The starting design is a 77-residue minibinder set against a tetratricopeptide repeat protein from Xanthomonadaceae.

Target sequence: MTYFRPVFVVLGLLLATTASAQRMPTVAEFYFDDDARVAAPIVAIAGEGDEVHGRLLQLIERNARNADQARAQLARALMRSGREETGRAMYTQLLDALPARAPMRSSVHWNYGWDLYRAGKPDDALAQWVLATEGRLLKPSWVPPTLALGLWRADRRDEAVQWYAAAVRTEPQAWNDPARFPQLLPDWTDAERATLTEVFTAWRANPPTWP

Starting binder: GLSPLEKAFLEKWKEIAQQVIDIRDMPPEDVDKEEVREIKAEFQDHVAEVKRKSPRLFRVMRQQFREVMDALNELLQ

The two are predicted to dock like this:
Amino acid sequence: MTYFRPVFVVLGLLLATTASAQRMPTVAEFYFDDDARVAAPIVAIAGEGDEVHGRLLQLIERNARNADQARAQLARALMRSGREETGRAMYTQLLDALPARAPMRSSVHWNYGWDLYRAGKPDDALAQWVLATEGRLLKPSWVPPTLALGLWRADRRDEAVQWYAAAVRTEPQAWNDPARFPQLLPDWTDAERATLTEVFTAWRANPPTWP
Amino acid sequence: GLSPLEKAFLEKWKEIAQQVIDIRDMPPEDVDKEEVREIKAEFQDHVAEVKRKSPRLFRVMRQQFREVMDALNELLQ
């Protein structure tokens, strides 16, 4: 007597957890504000390396006047060294401690966004970059290429082209030629400029309508 | 591309917007509201001229013009 017991193979449904993509602001027509102070790296002490990191820790522990700059600079160093979880926690703690209207908040959000992008987290970078620039009366010229970069890496290619088009509308002679990217974007990596060249190519092939 | 006239309109808009930013950065007690009223009147005249001479530029700039006007009105409160 042979009996078969059916083997139940339960094919589990994969429940995809959907994270909401960062909602982008409406693209403005022009981005004329060349003031790059918000976009500058946050520096409490010049230099890099373990000796500088030790001095940054001392500023933080003593609650020095530039302790918040030291927190941001150390968080950047942690993110760049592959200690992403620790670096993100330090950025989050800094932002939680800053007053709501602290002038530094925009620079912290912007710097944190770049560190997230370079850690391979373009969706998280976009969220920080949007927070860095909300409510600004003059639209910064460094925003459209940066958001285009992040959107492209997040596979939001049509949106990336719309943001790149704002740079072209604002300064067509500057942004019509990728050979100019090293001069326009001196602090970007070669890979970042190459990625923006991909956005340029897509924009060139199918430019959004401009009235 | 933008005509030379349209570029001149945008340069004047940038100048006015910068004046508003500079006043916004002041302590509220230092804000000269008569100066703000003068800037508002200048801006209203500028927007009206843009609307007459370049209806296309007015249409595409509508939101950025509104943002400057809202900032001026807030400073007058």

The binder lies against target loops, mainly through helices 1 and 3. From helix 1, L10, W13 and K14 meet target F32, while A17, Q18, V20 and I21 cover target L137 and L138. Helix 3 runs past target E29 and F30 and also reaches target K139 and P211.

Every structure and binding outcome here is computed, not measured. Each variant is compared with the parent sequence, the best design so far, and its swaps are kept only if it improves on that parent.

## Variant 1: L57F/E67R

In helix 3, L57 grazes target F30 and E67 forms a salt bridge with target K139. Is L57F/E67R predicted to bind less well than the parent sequence?

Result: Yes, weaker binding is predicted, and no reliable pose emerges. Arginine probably turns an attraction to target K139 into repulsion, though the bulkier F57 may share the blame.

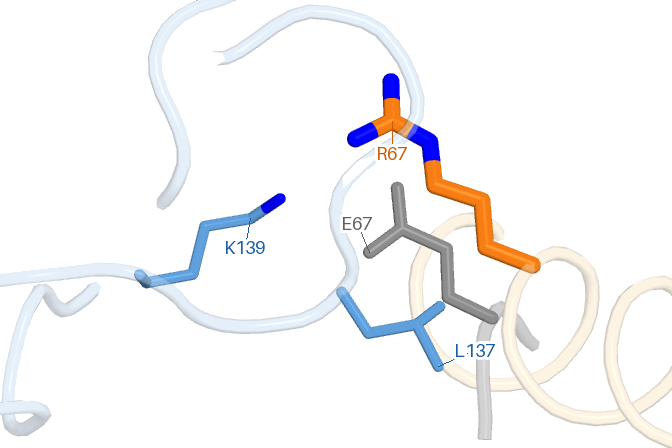
E67R beside target L137 and K139, with the old side chain gray, the new one orange and target residues blue. Dashes in these pictures mark polar contacts in a single prediction; the text goes by what most predictions agree on, which may be fewer bonds.

## Variant 2: R24W

R24, in helix 1, lightly touches target G135 and L137. True or false: R24W would boost predicted affinity.

Result: False; predicted affinity goes down, and the binder's placement becomes uncertain. A rigid indole may suit this loop edge less well than a flexible hydrogen-bond donor.

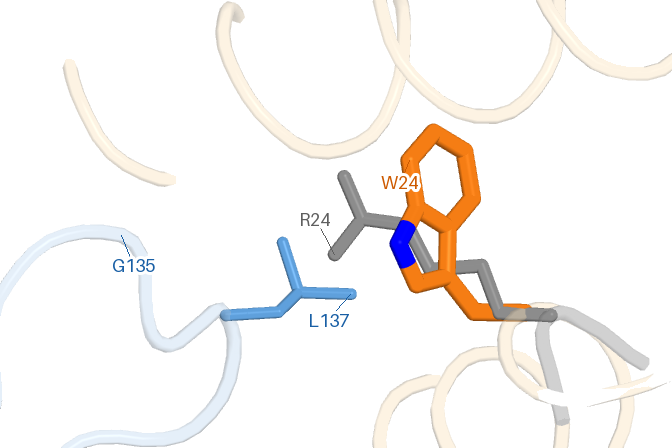
R24W laid onto the parent's pose, near target G135 and L137.

## Variant 3: R24K

Lysine keeps the positive charge of R24 beside target G135 and L137. Would you expect R24K to destabilise the complex?

Result: Yes, the complex is likely destabilised, with no dependable pose. Charge alone seems insufficient, so arginine's reach or its broad guanidinium group may matter.

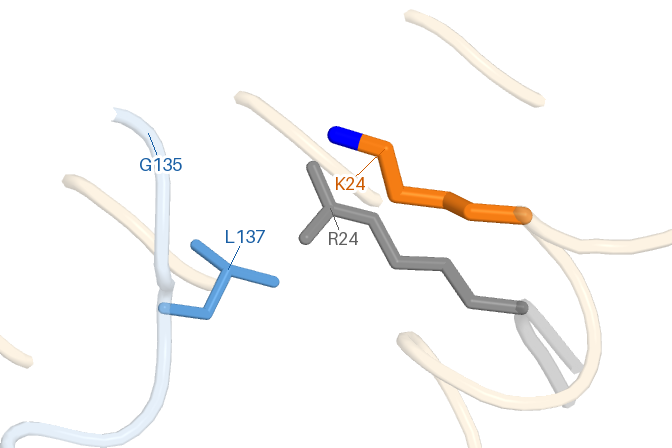
R24K with target G135 and L137.

## Variant 4: W13H/Q64Y

W13 in helix 1 rests on target F32 and L138. Q64 in helix 3 touches target A28 and hydrogen-bonds to the backbone of target E29 and F30. Is W13H/Q64Y predicted to strengthen or weaken binding?

Result: It is predicted to weaken it, and the binder finds no clear position. Histidine offers less nonpolar surface and tyrosine lacks glutamine's amide, so either swap could be responsible.

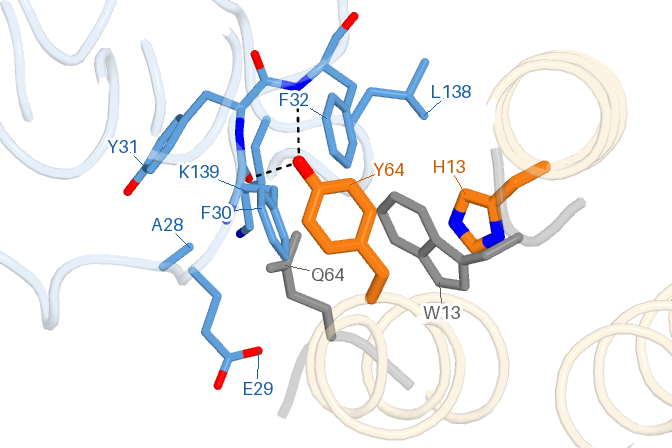
Q64Y and W13H among target residues A28 to F32, L138 and K139.

## Variant 5: L2V/V60Y

L2, in the binder's opening loop, contacts target F30, and V60 in helix 3 sits against target E29 and P211. If we make L2V/V60Y, do we lose predicted affinity?

Result: Yes, predicted affinity falls sharply, leaving no trustworthy pose. Valine may fall short of target F30, or tyrosine may crowd its site.

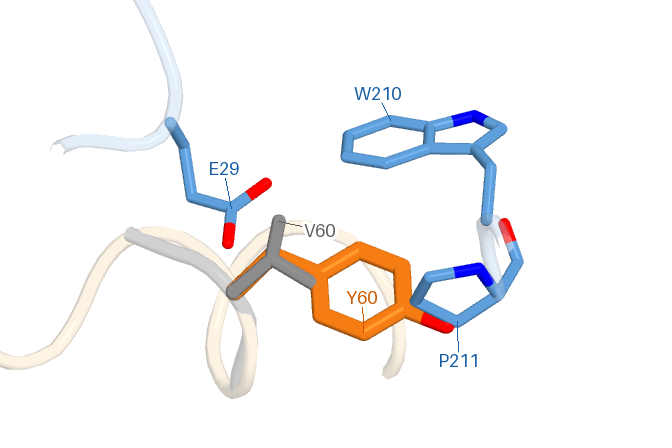
V60Y placed on the parent's pose, by target E29, W210 and P211.

## Variant 6: I21Y/Q64E

I21 in helix 1 lies on target L137 and L138, and Q64 bonds to the backbone of target E29 and F30. Is I21Y/Q64E expected to bind less well than the parent sequence?

Result: Yes, much weaker binding is predicted, and the arrangement is unresolved. Glutamate cannot donate hydrogen bonds as glutamine does, and it brings negative charge near target E29. Tyrosine may also be too large for position 21.

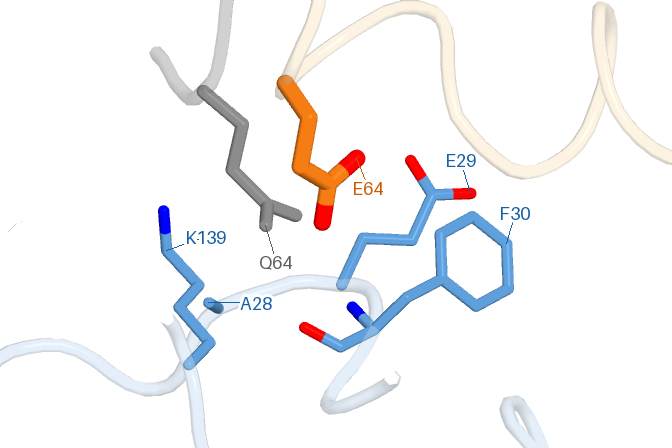
Q64E near target A28, E29, F30 and K139.

## Variant 7: Q18D/R56K

Q18 in helix 1 touches target L138. R56 in helix 3 rests against target P211 and hydrogen-bonds to its backbone. True or false: Q18D/R56K would raise predicted affinity.

Result: False; predicted affinity drops, without a settled pose. Aspartate may be repelled by nearby target D33, and lysine may not reproduce arginine's hold on target P211.

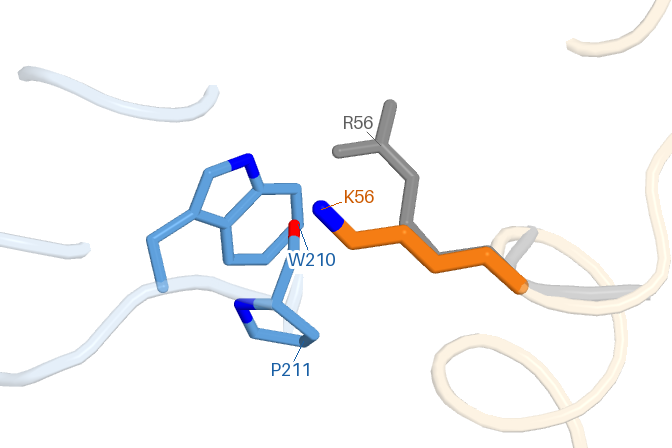
R56K overlaid on the parent's pose, with target W210 and P211.

## Variant 8: Q64F

Here Q64, with its contact to target A28 and its bonds to the backbone of target E29 and F30, is swapped alone. Would you expect Q64F to destabilise the complex?

Result: Yes, the complex is likely destabilised to a large degree, and no firm pose is found. Phenylalanine's side chain cannot hydrogen-bond to backbone. Together with the tyrosine and glutamate variants, this suggests that the site favors a neutral amide.

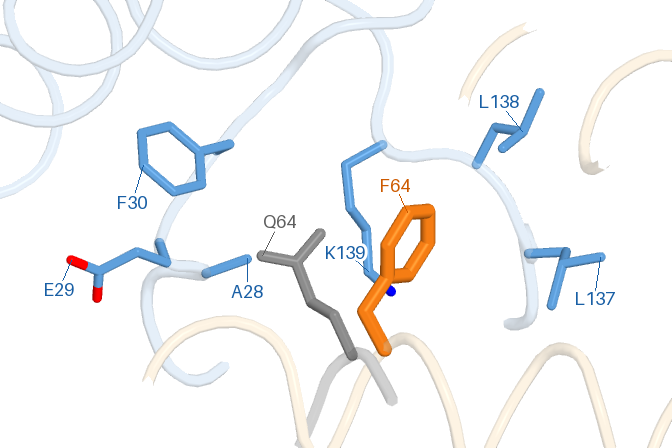
Q64F with target A28 to F30 and L137 to K139.

## Variant 9: L2Y/R24D

L2 leans on target F30, while R24 brushes target G135 and L137. Is L2Y/R24D predicted to strengthen or weaken binding?

Result: It is predicted to weaken it, with the placement left in doubt. Losing arginine may be enough, as with the other swaps at 24, so the effect of tyrosine is unclear.

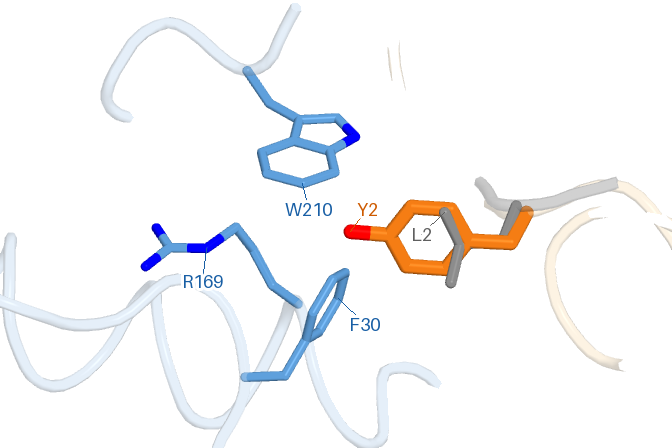
L2Y laid onto the parent's pose, near target F30, R169 and W210.

## Variant 10: I21L

Leucine is an isomer of the isoleucine that covers target L137 and L138. If we make I21L, do we lose predicted affinity?

Result: Yes, predicted affinity falls steeply, and no convincing pose remains. The contacts do not explain so large an effect, but hydrophobicity alone seems not to satisfy this position.

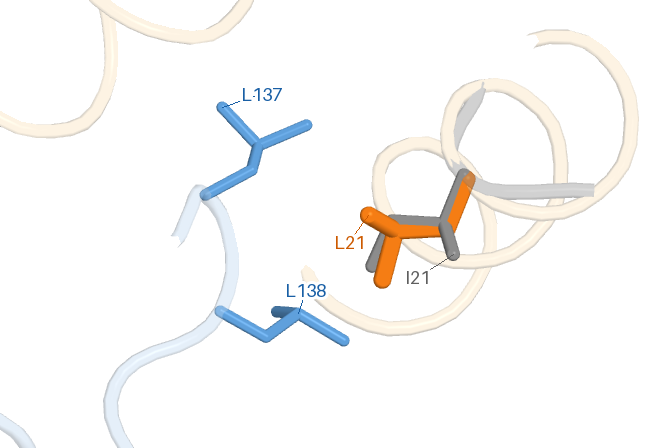
I21L set on the parent's pose, against target L137 and L138.

## Variant 11: Q18R/M26Q

Q18 touches target L138, whereas M26, in the loop after helix 1, has no lasting target contact. Is Q18R/M26Q predicted to bind less well than the parent sequence?

Result: No, much better binding is predicted. R18 keeps the contact with target L138 and adds a salt bridge to target D33, while Q26 makes no steady contact. The charge pair is a plausible cause, though neither swap is tested alone. Both enter the parent sequence.

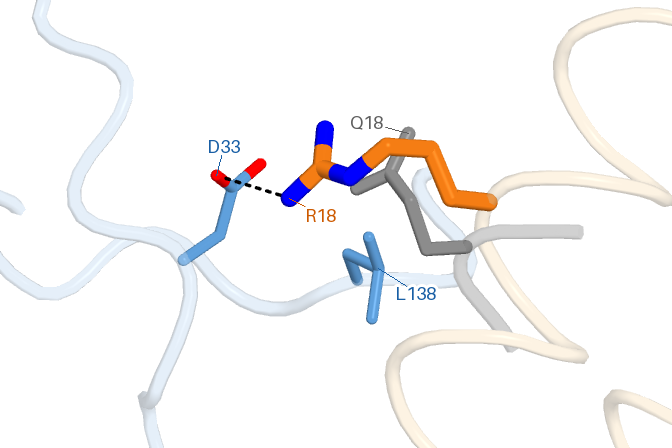
Q18R with target D33 and L138.

## Variant 12: L10T/V60L

L10 in helix 1 contacts target F30 and F32, and V60 contacts target E29 and P211. True or false: L10T/V60L would boost predicted affinity.

Result: True, predicted affinity goes up, and both swaps are kept. T10 retains only target F32, while L60 reaches target F30, W210 and P211. Elsewhere, L2 gains target F32 and K14 bonds to that residue's backbone, although R56 and Q64 lose some contacts. Leucine may fill the space among the target's rings better than valine, but the credit cannot be divided.

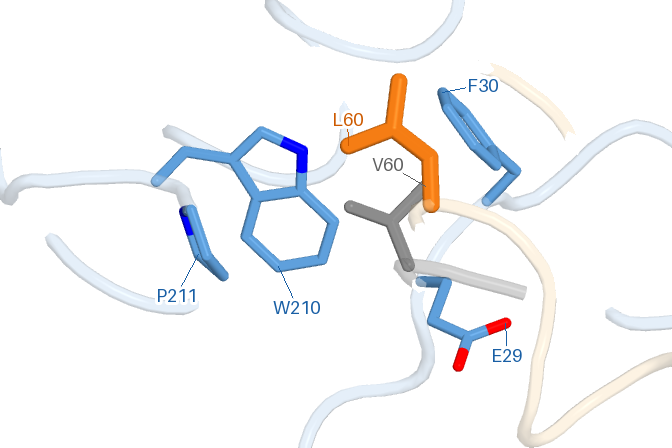
V60L among target E29, F30, W210 and P211.

## Variant 13: K14F/R18M

In the current parent, K14 lies against target F32 and L138 and hydrogen-bonds to the F32 backbone. R18 rests on target L138. Would you expect K14F/R18M to destabilise the complex?

Result: Yes, the complex is likely destabilised severely, and its pose is uncertain. The swaps remove lysine's hydrogen-bond donor and both positive charges near target D33, which nonpolar surface apparently cannot replace.

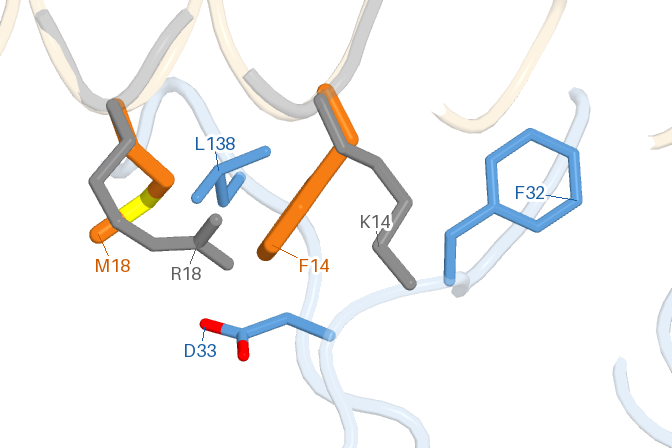
K14F and R18M laid onto the parent's pose, by target F32, D33 and L138.

## Variant 14: K14H/A71Q

K14 bonds to the backbone of target F32 and touches target L138, while A71 in helix 3 sits against target L137. Is K14H/A71Q predicted to strengthen or weaken binding?

Result: It is predicted to weaken it greatly, with no credible pose. Histidine, like phenylalanine, lacks lysine's reach and dependable charge. Glutamine may also be too big for alanine's place.

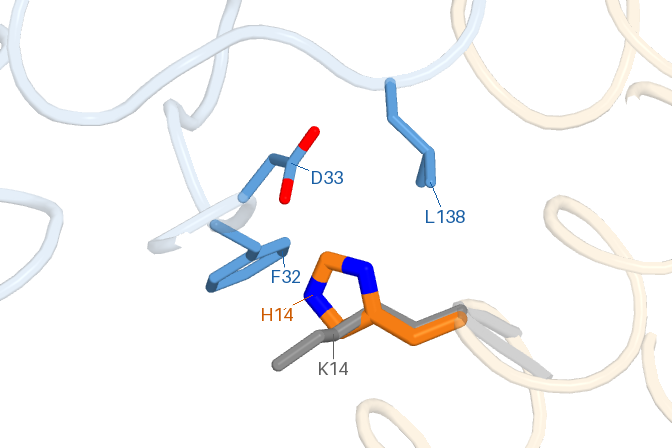
K14H overlaid on the parent's pose, with target F32, D33 and L138.

## Variant 15: I21D

This swap puts a short, acidic side chain where I21 covers target L137 and L138. If we make I21D, do we lose predicted affinity?

Result: No, predicted affinity rises greatly, and D21 joins the parent sequence. It nestles against target R136 and L137 and hydrogen-bonds to the backbone of target L137 and L138. R24 gains bonds to target G135 and R101, and D25 a salt bridge with target R136, while K14 loses its bond to target F32. The loop probably presents backbone NH groups that a carboxylate can satisfy and that isoleucine or leucine can only cover.

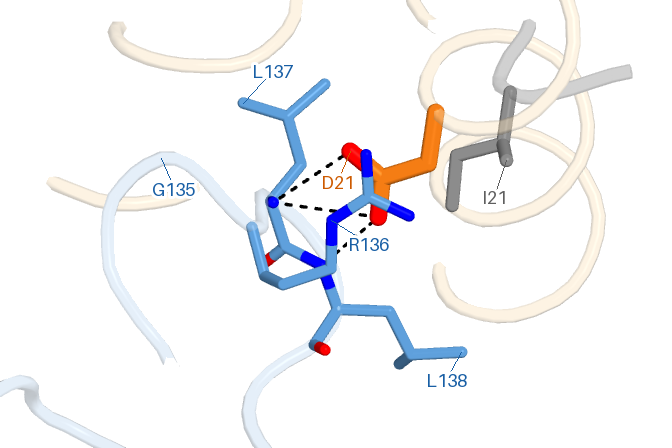
I21D beside target G135, R136, L137 and L138.

## Variant 16: D21E

Glutamate adds one carbon to D21, which bonds to the backbone of target L137 and L138. Is D21E expected to bind less well than the parent sequence?

Result: Yes, weaker binding is predicted. E21 still touches target R136 and L137 but keeps only the L137 backbone bond. K14 regains its bond to target F32, and Q64 loses its packing against target F30. Aspartate's length seems better matched to the loop.

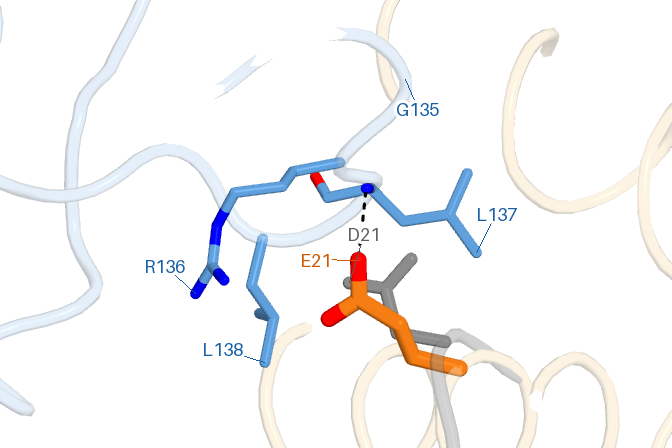
D21E along target G135 to L138.

## Variant 17: V68I

V68 in helix 3 only skims target L137. True or false: V68I would increase predicted affinity.

Result: False; predicted affinity stays about level, so V68 remains. Isoleucine's contact with target L137 is just as faint, suggesting that the extra carbon finds little to engage.

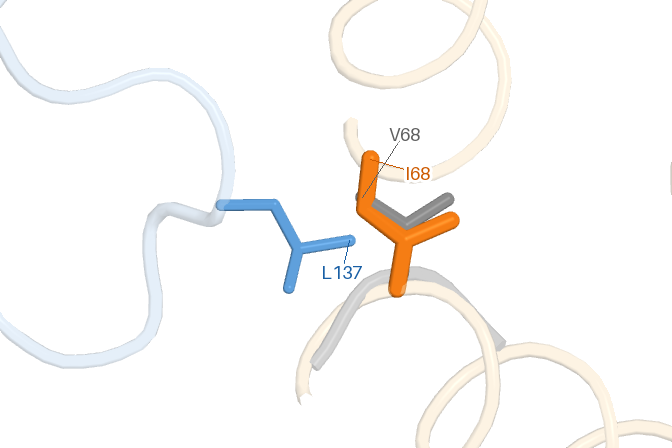
V68I next to target L137.

## Variant 18: E11R/Q63S

E11 in helix 1 has no steady target partner. Q63 in helix 3 touches target E29 and bonds to it through the binder's backbone. Would you expect E11R/Q63S to destabilise the complex?

Result: No, complex stability likely stays about the same, and the parent sequence stands. R11 finds no partner either. S63 keeps the backbone bond and trades packing for a side-chain hydrogen bond to target E29. R62 and Q64 lose their backbone bonds to that residue, while P27 meets target R101, so gains and losses may cancel.

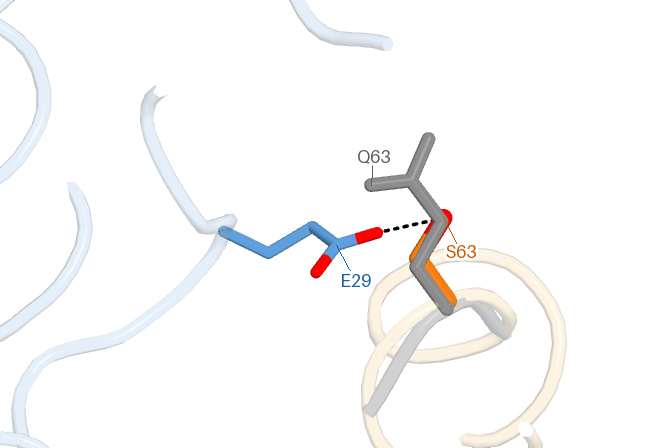
Q63S with target E29.

## The best design

Variant 15 is the best overall. It carries L10T/Q18R/I21D/M26Q/V60L and is predicted to bind far better than the start, with a confidently modelled interface.

Final binder: GLSPLEKAFTEKWKEIARQVDDIRDQPPEDVDKEEVREIKAEFQDHVAEVKRKSPRLFRLMRQQFREVMDALNELLQ

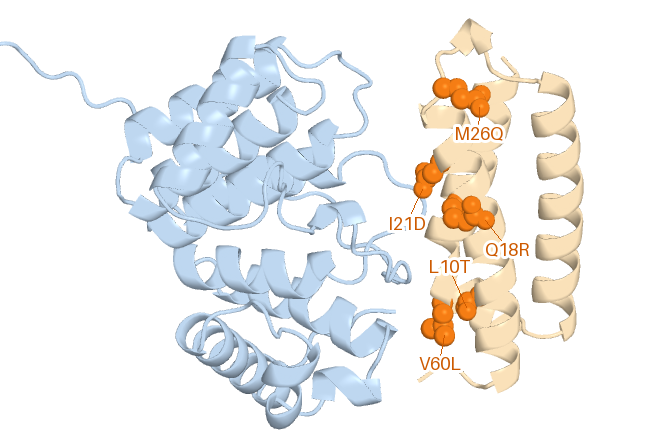
The whole final complex, with the target pale blue, the binder pale orange and the side chains that differ from the start as orange spheres.

## What does this target want from a binder?

The predictions favor nonpolar cover for the target's exposed loop side chains. Binder L2, T10, W13, K14, L60 and M61 gather around target F30 and F32. Binder V20 and a small A71 meet target L137, and the long stems of K14 and R18 meet target L138.

They also favor precisely sized polar groups along the target's backbone. The clearest cases are aspartate at binder position 21 for target L137 and L138, glutamine at 64 for target F30, and arginine at 24 for target G135. Binder D25 and E67 pair with target R136 and K139. Positive charge at 14 and 18 appears useful, although the R18 bridge to target D33 does not persist in the final model.

The predictions argue against leucine or glutamate in place of D21, an aromatic ring at 64, and replacing R24. With less certainty, since the swaps came in pairs, they also disfavor rings at 14 and 60 and a positive charge at 67. The modest effects at binder positions 11, 63 and 68 suggest more freedom there.